# Side-chain edits in a minibinder against an Ilyobacter Crp/Fnr regulator

Target, a Crp/Fnr family transcriptional regulator from Ilyobacter (possibly a single domain): MSEDKKAEILQMIEKISIFGGLNTEQVGKILDQSNYLIVAKDENVMLQGMSPKSIYVILKGRVEVYEESNNKIYPMMFMGEGECFGEVEILGIFPNMASVKTMEDTEFIEIPKNQLHNFSHKDMKIFNILILNMAREACRRLAKSDKSLMEYMCK

Starting 68-residue minibinder: DEDIEIDKEEVKKLLKKAEKLLEKLEKRAKKGDKPSIHRKIAAAELIIKLLEYLLDGNDPEFIDKLLD

Modelled complex:
Amino acid sequence: MSEDKKAEILQMIEKISIFGGLNTEQVGKILDQSNYLIVAKDENVMLQGMSPKSIYVILKGRVEVYEESNNKIYPMMFMGEGECFGEVEILGIFPNMASVKTMEDTEFIEIPKNQLHNFSHKDMKIFNILILNMAREACRRLAKSDKSLMEYMCK
Amino acid sequence: DEDIEIDKEEVKKLLKKAEKLLEKLEKRAKKGDKPSIHRKIAAAELIIKLLEYLLDGNDPEFIDKLLD
């Protein structure tokens, strides 16, 4: 990740849910172990049923979360700047629960699973704050996806 | 100990929310919901384990097993 991109991200920490409660130095340590990605419109970032590899944070752009069951597609929600996904699957070591597709050219922070593991040994204080933030976000998303699916089905 | 500045009251509140969500998901599974319901149950169970880890301190065995 370039130093210019890192500096840009550090200016928007308050917009990024999983960085809550961390200062710029602590987030800088996370970014040093993270990748910057640009994914073109209409591309899948996560596929339902596949092995999870990374946690993704949306920097710019928009994605759609959807499930597929019995040859039907169930749109669940849209996600935008500052939101994250993939954290539950990474921490739980189970297949992706849904697919995530870009709705426009979208920029991400990618936090690989092995880099998250490195933090658990190098800086437990940062790691524990990340775990709380990810658990909070995962709980919120799980409750939201369940509600949105029911509302969609009832139309 | 003092190296962990986690708001344990927030953790306890979130744990109660996750437990209620798990109970709701389990009821739906008994009624024959979509196959994805079981993955949602697993996710809720994981969230509960993570929050219990934060309340019980930094058990390194839990983290090693989780991230393998």

The site was largely helical. Binder helices 1 and 2 lay against target residues N128 to D146, where hydrophobic side chains alternate with polar ones. Helix 3 met target L91, L116, H117 and F127. All structures and outcomes here are model predictions, plausible but untested by experiment.

## Candidate 1: V11Q, S36N, A43L, L51S

With V11Q, S36N, A43L and L51S, predicted affinity was far lower than for the starting design, which remained the running best. L43 packed against target V88, A138 and L142, and N36 reached M76. However, Q11 only grazed target L132 and S51 left A135, suggesting that polar side chains served these hydrophobic spots poorly.

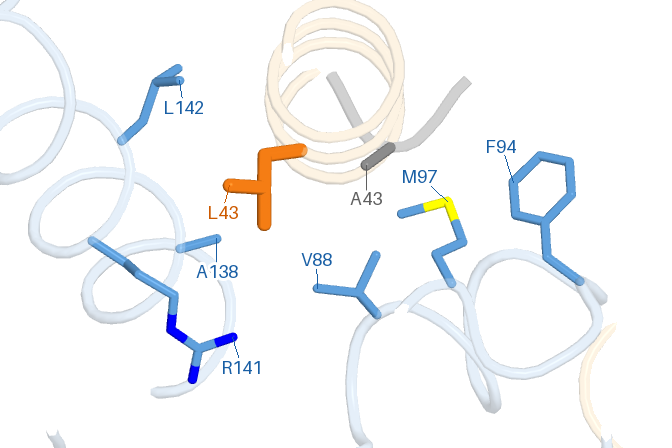
A43L near target V88, A138 and L142, with the old side chain gray, the new one orange and target residues blue. Throughout, dashed lines are the polar contacts of just the one model drawn; the text counts only contacts that most of the models share.

## Candidate 2: A44E, L51I

A44E with L51I was inferior to the running best by the score. E44 packed against target L142, but I51, branching closer to the backbone than leucine, scarcely reached A135. Binder E10 also lost its salt bridge to target R136.

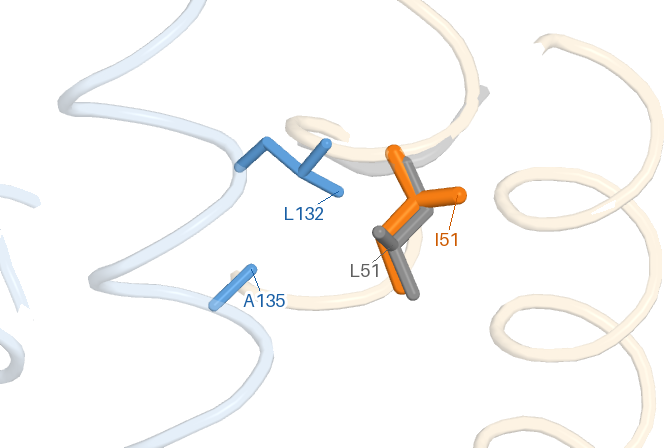
L51I beside target L132 and A135.

## Candidate 3: D3E, L14M, K24R, K40F

The candidate carrying D3E, L14M, K24R and K40F was expected to be a much weaker binder. E3 formed a salt bridge with target K125, F40 added S145 and L149, and M14 exchanged C139 for L132. R24 stayed unengaged. Binder L21 and L51 lost their packing on target L142 and A135, which may have outweighed the gains.

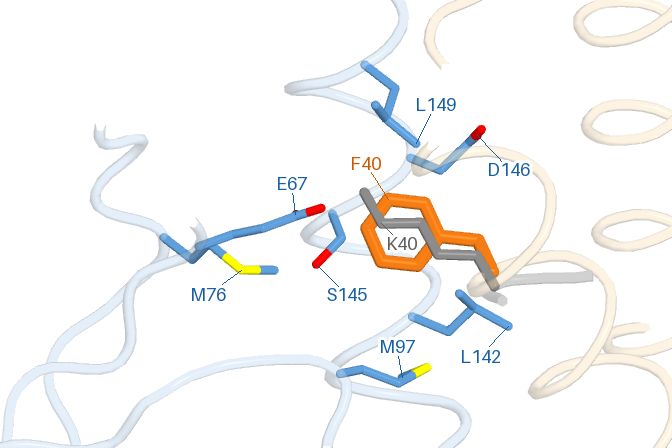
K40F with target L142, S145 and L149.

## Candidate 4: L14T, L21I, R28M, L66V

L14T, L21I, R28M and L66V left predicted affinity about unchanged and were not retained. I21 extended its packing from target L142 to C139, L149 and M153, while V66 kept L91. T14 lost target C139, and M28 replaced the salt bridge to D146 with packing. Gains and losses may have cancelled.

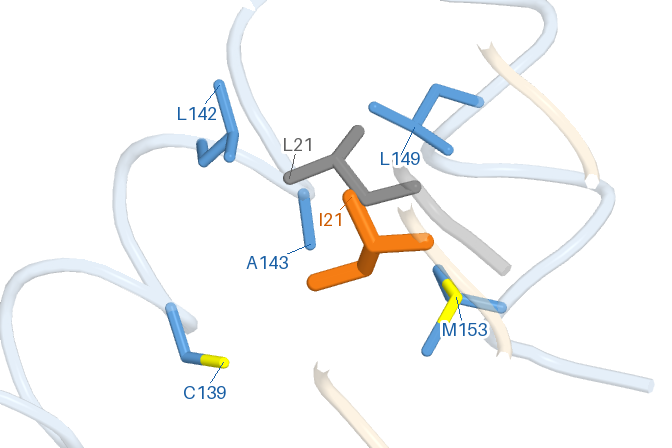
L21I among target C139, L142, L149 and M153.

## Candidate 5: I6V, R28K, A43I, L54F

Combining I6V, R28K, A43I and L54F gave a candidate far inferior by the score. The shorter V6 withdrew from target N128, I129 and, largely, L132. K28 and F54 kept their predecessors' partners, and I43 packed against target V88 and L142. Binder V11 and L51 lost contact, perhaps because the added bulk shifted helix 2.

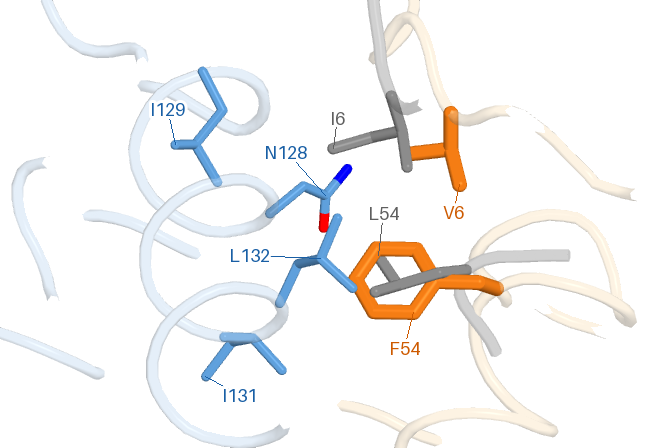
L54F and I6V near target N128, I129, I131 and L132.

## Candidate 6: L14M, I47V, Y53F, K65D

Predicted affinity was lower with L14M, I47V, Y53F and K65D. Lacking a hydroxyl, F53 gave up the hydrogen bond to target N128 and packed against F127 and I131. V47 lost target A138, M14 moved from C139 to L132, and D65 met I93. Binder V11, L21 and L51 also lost packing, so no single cause stood out.

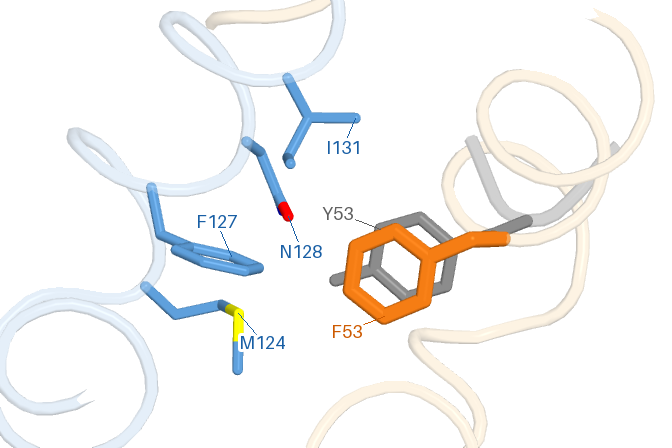
Y53F with target F127, N128 and I131.

## Candidate 7: V11R, L14Y, L21Y, L51K

V11R, L14Y, L21Y and L51K together were expected to yield a far weaker binder. The complex could not be modelled reliably, leaving the new contacts unknown. Charges at positions that had faced target L132 and A135, together with bulky rings on helix 1, plausibly disrupted the hydrophobic face.

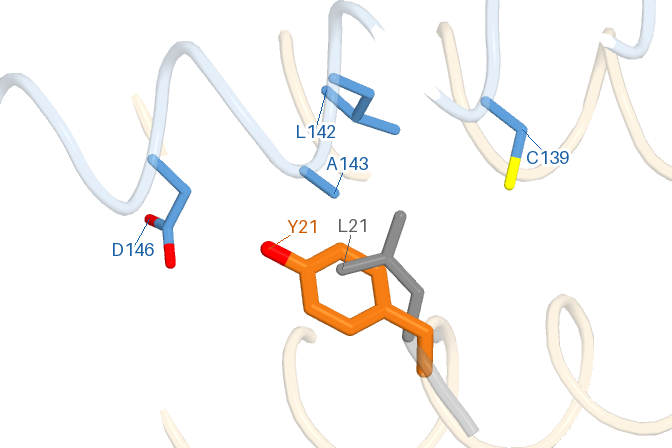
L21Y laid onto the earlier design's pose, near target C139, L142, A143 and D146.

## Candidate 8: L14I, A43V, L54A, L66I

The set L14I, A43V, L54A and L66I was markedly inferior by the score. Alanine at 54 no longer reached target N128, I131 or L132, probably leaving a gap, and I14 lost C139. V43 packed against target V88 and I66 added I93, evidently without compensating.

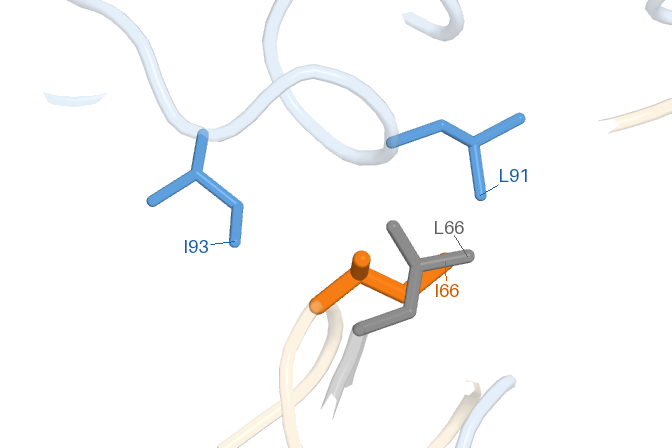
L66I beside target L91 and I93.

## Candidate 9: I4Y, E10W, S36Y, L51V

With I4Y, E10W, S36Y and L51V, predicted affinity fell sharply. The rings all found target partners: G21 and I129 for Y4, L132 and R136 for W10, and M76 for Y36. But W10 could not retain the salt bridge to target R136, and the short V51 lost A135. New peripheral packing apparently could not replace these contacts.

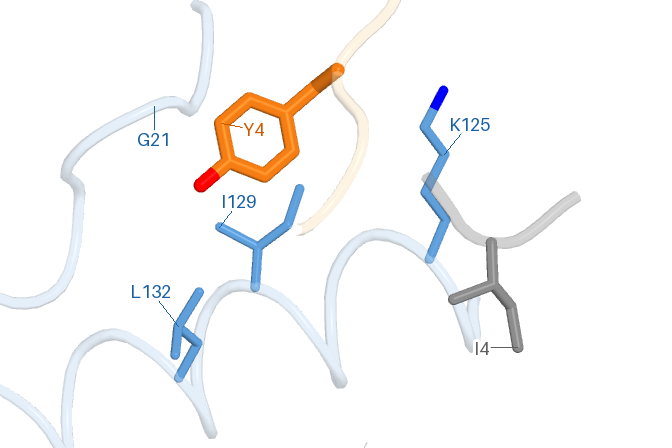
I4Y near target G21 and I129, with the old binder laid onto the new pose.

## Candidate 10: E10Q, L14M, L46F, K65H

E10Q, L14M, L46F and K65H produced what was expected to be a weaker binder. F46 traded target G92 for E87 and A138, and H65 met I93. Neutral Q10 held target R136 by a hydrogen bond instead of a salt bridge, while M14 left R136 and C139 for L132. A looser hold on that arginine may have contributed.

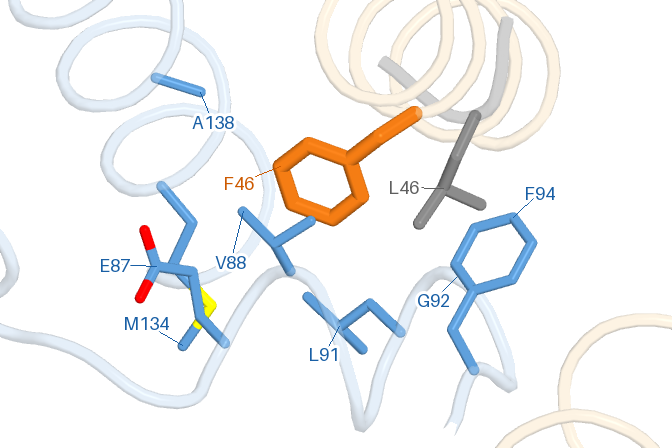
L46F among target E87, V88, L91 and A138.

## Candidate 11: K24Y, L51F

K24Y with L51F was superior by the score and became the running best. Where lysine had made no stable contact, Y24 packed against target S148, L149 and Y152, a surface suited to an aromatic ring. F51 preserved the contact with target A135, whose small side chain presumably left room. Neither edit was tested alone.

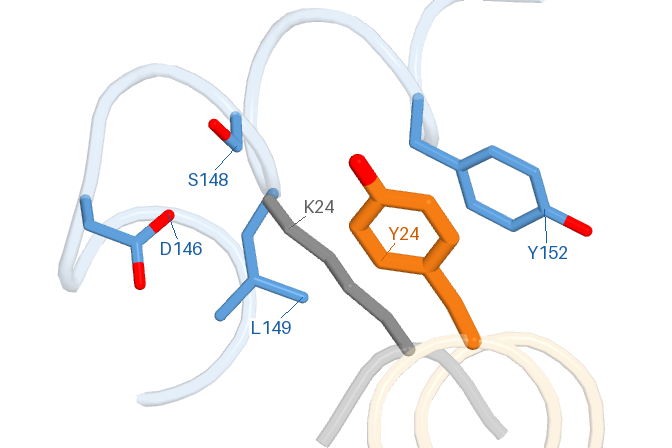
K24Y against target S148, L149 and Y152.

## Candidate 12: L14I, L67F

Adding L14I and L67F made predicted affinity far lower than for the new running best. F67 kept target L116, H117 and F127 and added K113. I14 scarcely reached target R136, and binder V11 and K17 lost L132 and C139, respectively, pointing to poorer seating of helix 1.

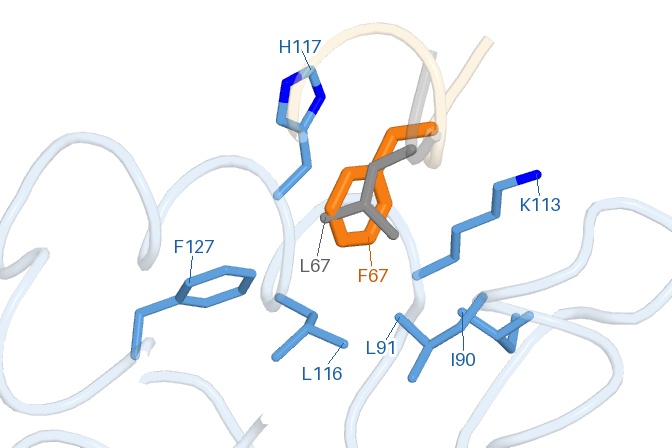
L67F among target K113, L116, H117 and F127.

## Candidate 13: L50M, L66V

The pair L50M and L66V was inferior by the score. Flexible M50 added target L91 and M134 to I131 and A135, and V66 kept L91. The cost may have arisen on helix 1, where binder V11, L14 and K17 all lost packing.

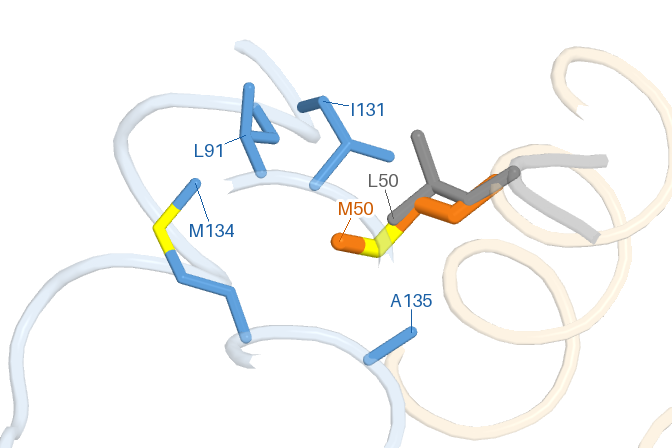
L50M with target L91, I131, M134 and A135.

## Candidate 14: L21M, R28L, R39L, Y53L

L21M, R28L, R39L and Y53L gave a candidate expected to bind more weakly. M21 added target C139 and L149, but the leucines removed salt bridges to target D146 (from R28) and E67 (from R39), and the hydrogen bond to N128 (from Y53). These combined polar losses may have mattered, despite a new bridge from binder K34 to target D146.

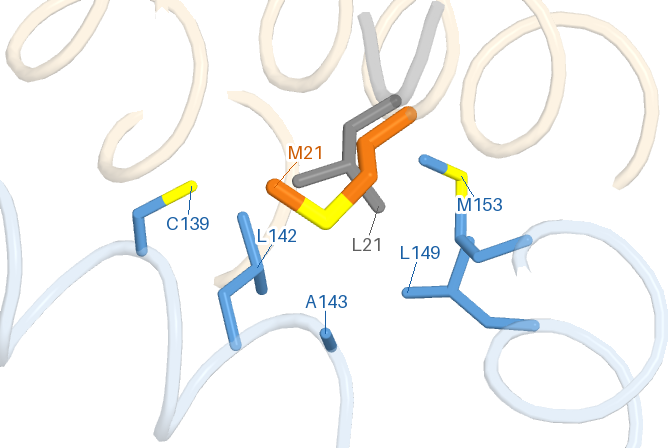
L21M among target C139, L142, A143, L149 and M153.

## Candidate 15: K17Q, L67F

K17Q with L67F was level with the running best by the score and was not retained. Q17 lost target C139 and only brushed M153, while F67 again added K113. Because L67F was tolerated here, L14I was the likelier liability in candidate 12.

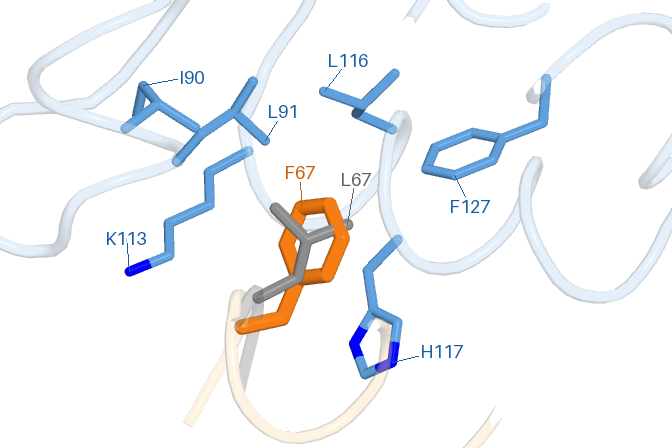
L67F beside target K113, L116, H117 and F127.

## Candidate 16: E5A, L14N, R28H, D64H

Predicted affinity declined with E5A, L14N, R28H and D64H. H64 exchanged hydrogen bonds to target H117 and H121 for bonds to S120, and H28 lost the salt bridge to D146. N14 still met target R136, and position 5 stayed unengaged. Lost packing by binder V11, L25 and L67 may also have contributed.

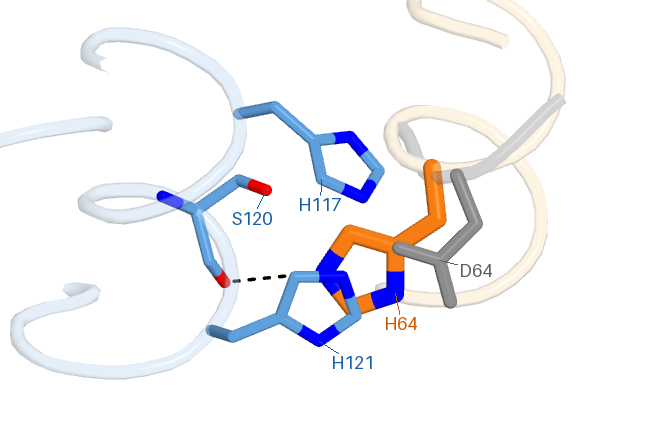
D64H near target H117, S120 and H121.

## Candidate 17: I4V, K20R, S36K, L67F

The candidate with I4V, K20R, S36K and L67F was expected to be a stronger binder and became the running best. R20, whose guanidinium offers several donors, hydrogen-bonded to the target backbone at Y152 as well as K155. V4 added target I129, F67 added L91 and K113, and K36 made no stable contact. L67F had brought no gain in earlier combinations, so its share was uncertain.

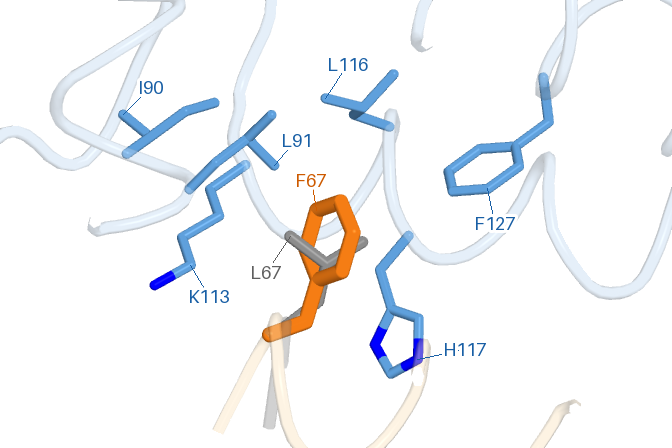
L67F with target L91, K113, L116, H117 and F127.

## Candidate 18: E5A, L14Y, R20I, L66V

E5A, L14Y, R20I and L66V were together far inferior to the running best by the score. I20 packed against target Y152 and M153 but could not supply arginine's hydrogen bonds. Y14 and V66 kept their partners and A5 had none, while binder I6, V11 and K17 lost packing. A loosened helix 1 was a plausible cause.

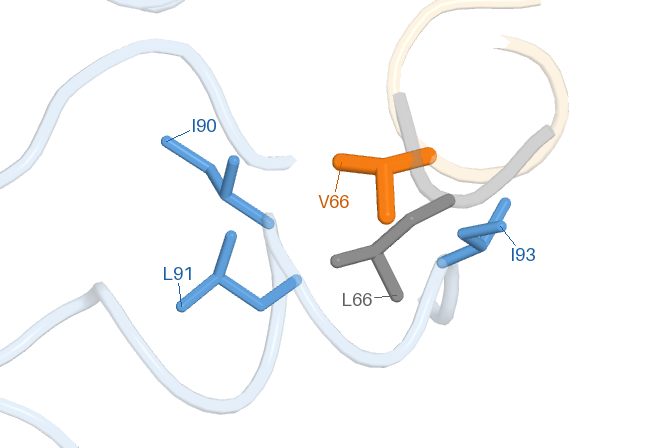
L66V near target I90, L91 and I93.

## Candidate 19: V4Q, Y53Q

V4Q and Y53Q left predicted affinity essentially the same and were not adopted. Q4 only skimmed target G21, I129 and their surroundings, and Q53 lost F127 and N128, including the hydrogen bond. The contacts did not explain this tolerance, but neither position appeared essential.

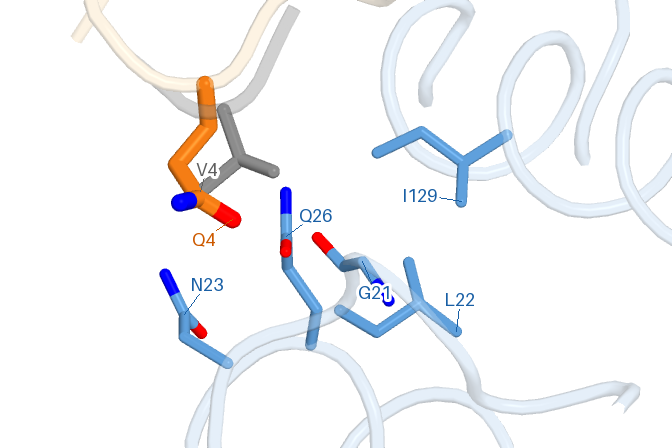
V4Q near target G21, L22, N23, Q26 and I129.

## The final design and what the predictions favored

Final sequence: DEDVEIDKEEVKKLLKKAERLLEYLEKRAKKGDKPKIHRKIAAAELIIKLFEYLLDGNDPEFIDKLFD

The best design overall was candidate 17, carrying I4V, K20R, K24Y, S36K, L51F and L67F. Its predicted affinity was far higher than that of the start, and its interface was modelled with confidence.

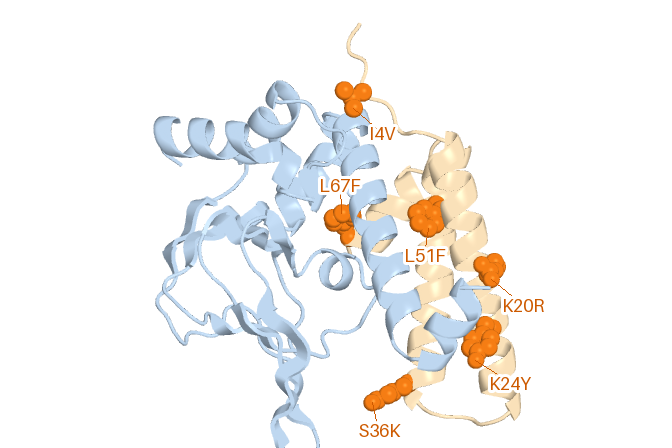
The final complex, with the target pale blue, the binder pale orange and side chains differing from the start shown as orange spheres.

The predictions favored a continuous hydrophobic face: binder I6, V11 and L54 around target L132, I47 and L50 along I93 and I131 to C139, L21 on L142, and L66 and F67 near L91. Every candidate that lost the contact between binder V11 and target L132 was inferior. Aromatic residues were favored, as a pair, at binder position 24, against target L149 and Y152, and position 51, over A135. Around this face, the best design placed E10 against target R136, R20 against the backbone at Y152 and K155, R28 and K40 against D146, and D64 against H117 and H121. The R28 salt bridge could be lost without a net penalty in one combination.

The predictions argued against polar or beta-branched residues at binder position 51, polar residues at 11, enlarging A43, and replacing L54 or E10. Leucine was the safest choice at 14, where only threonine appeared in a candidate that held level. These cautions were inferred from combined edits, in which extra local packing often failed to help when established contacts were lost elsewhere.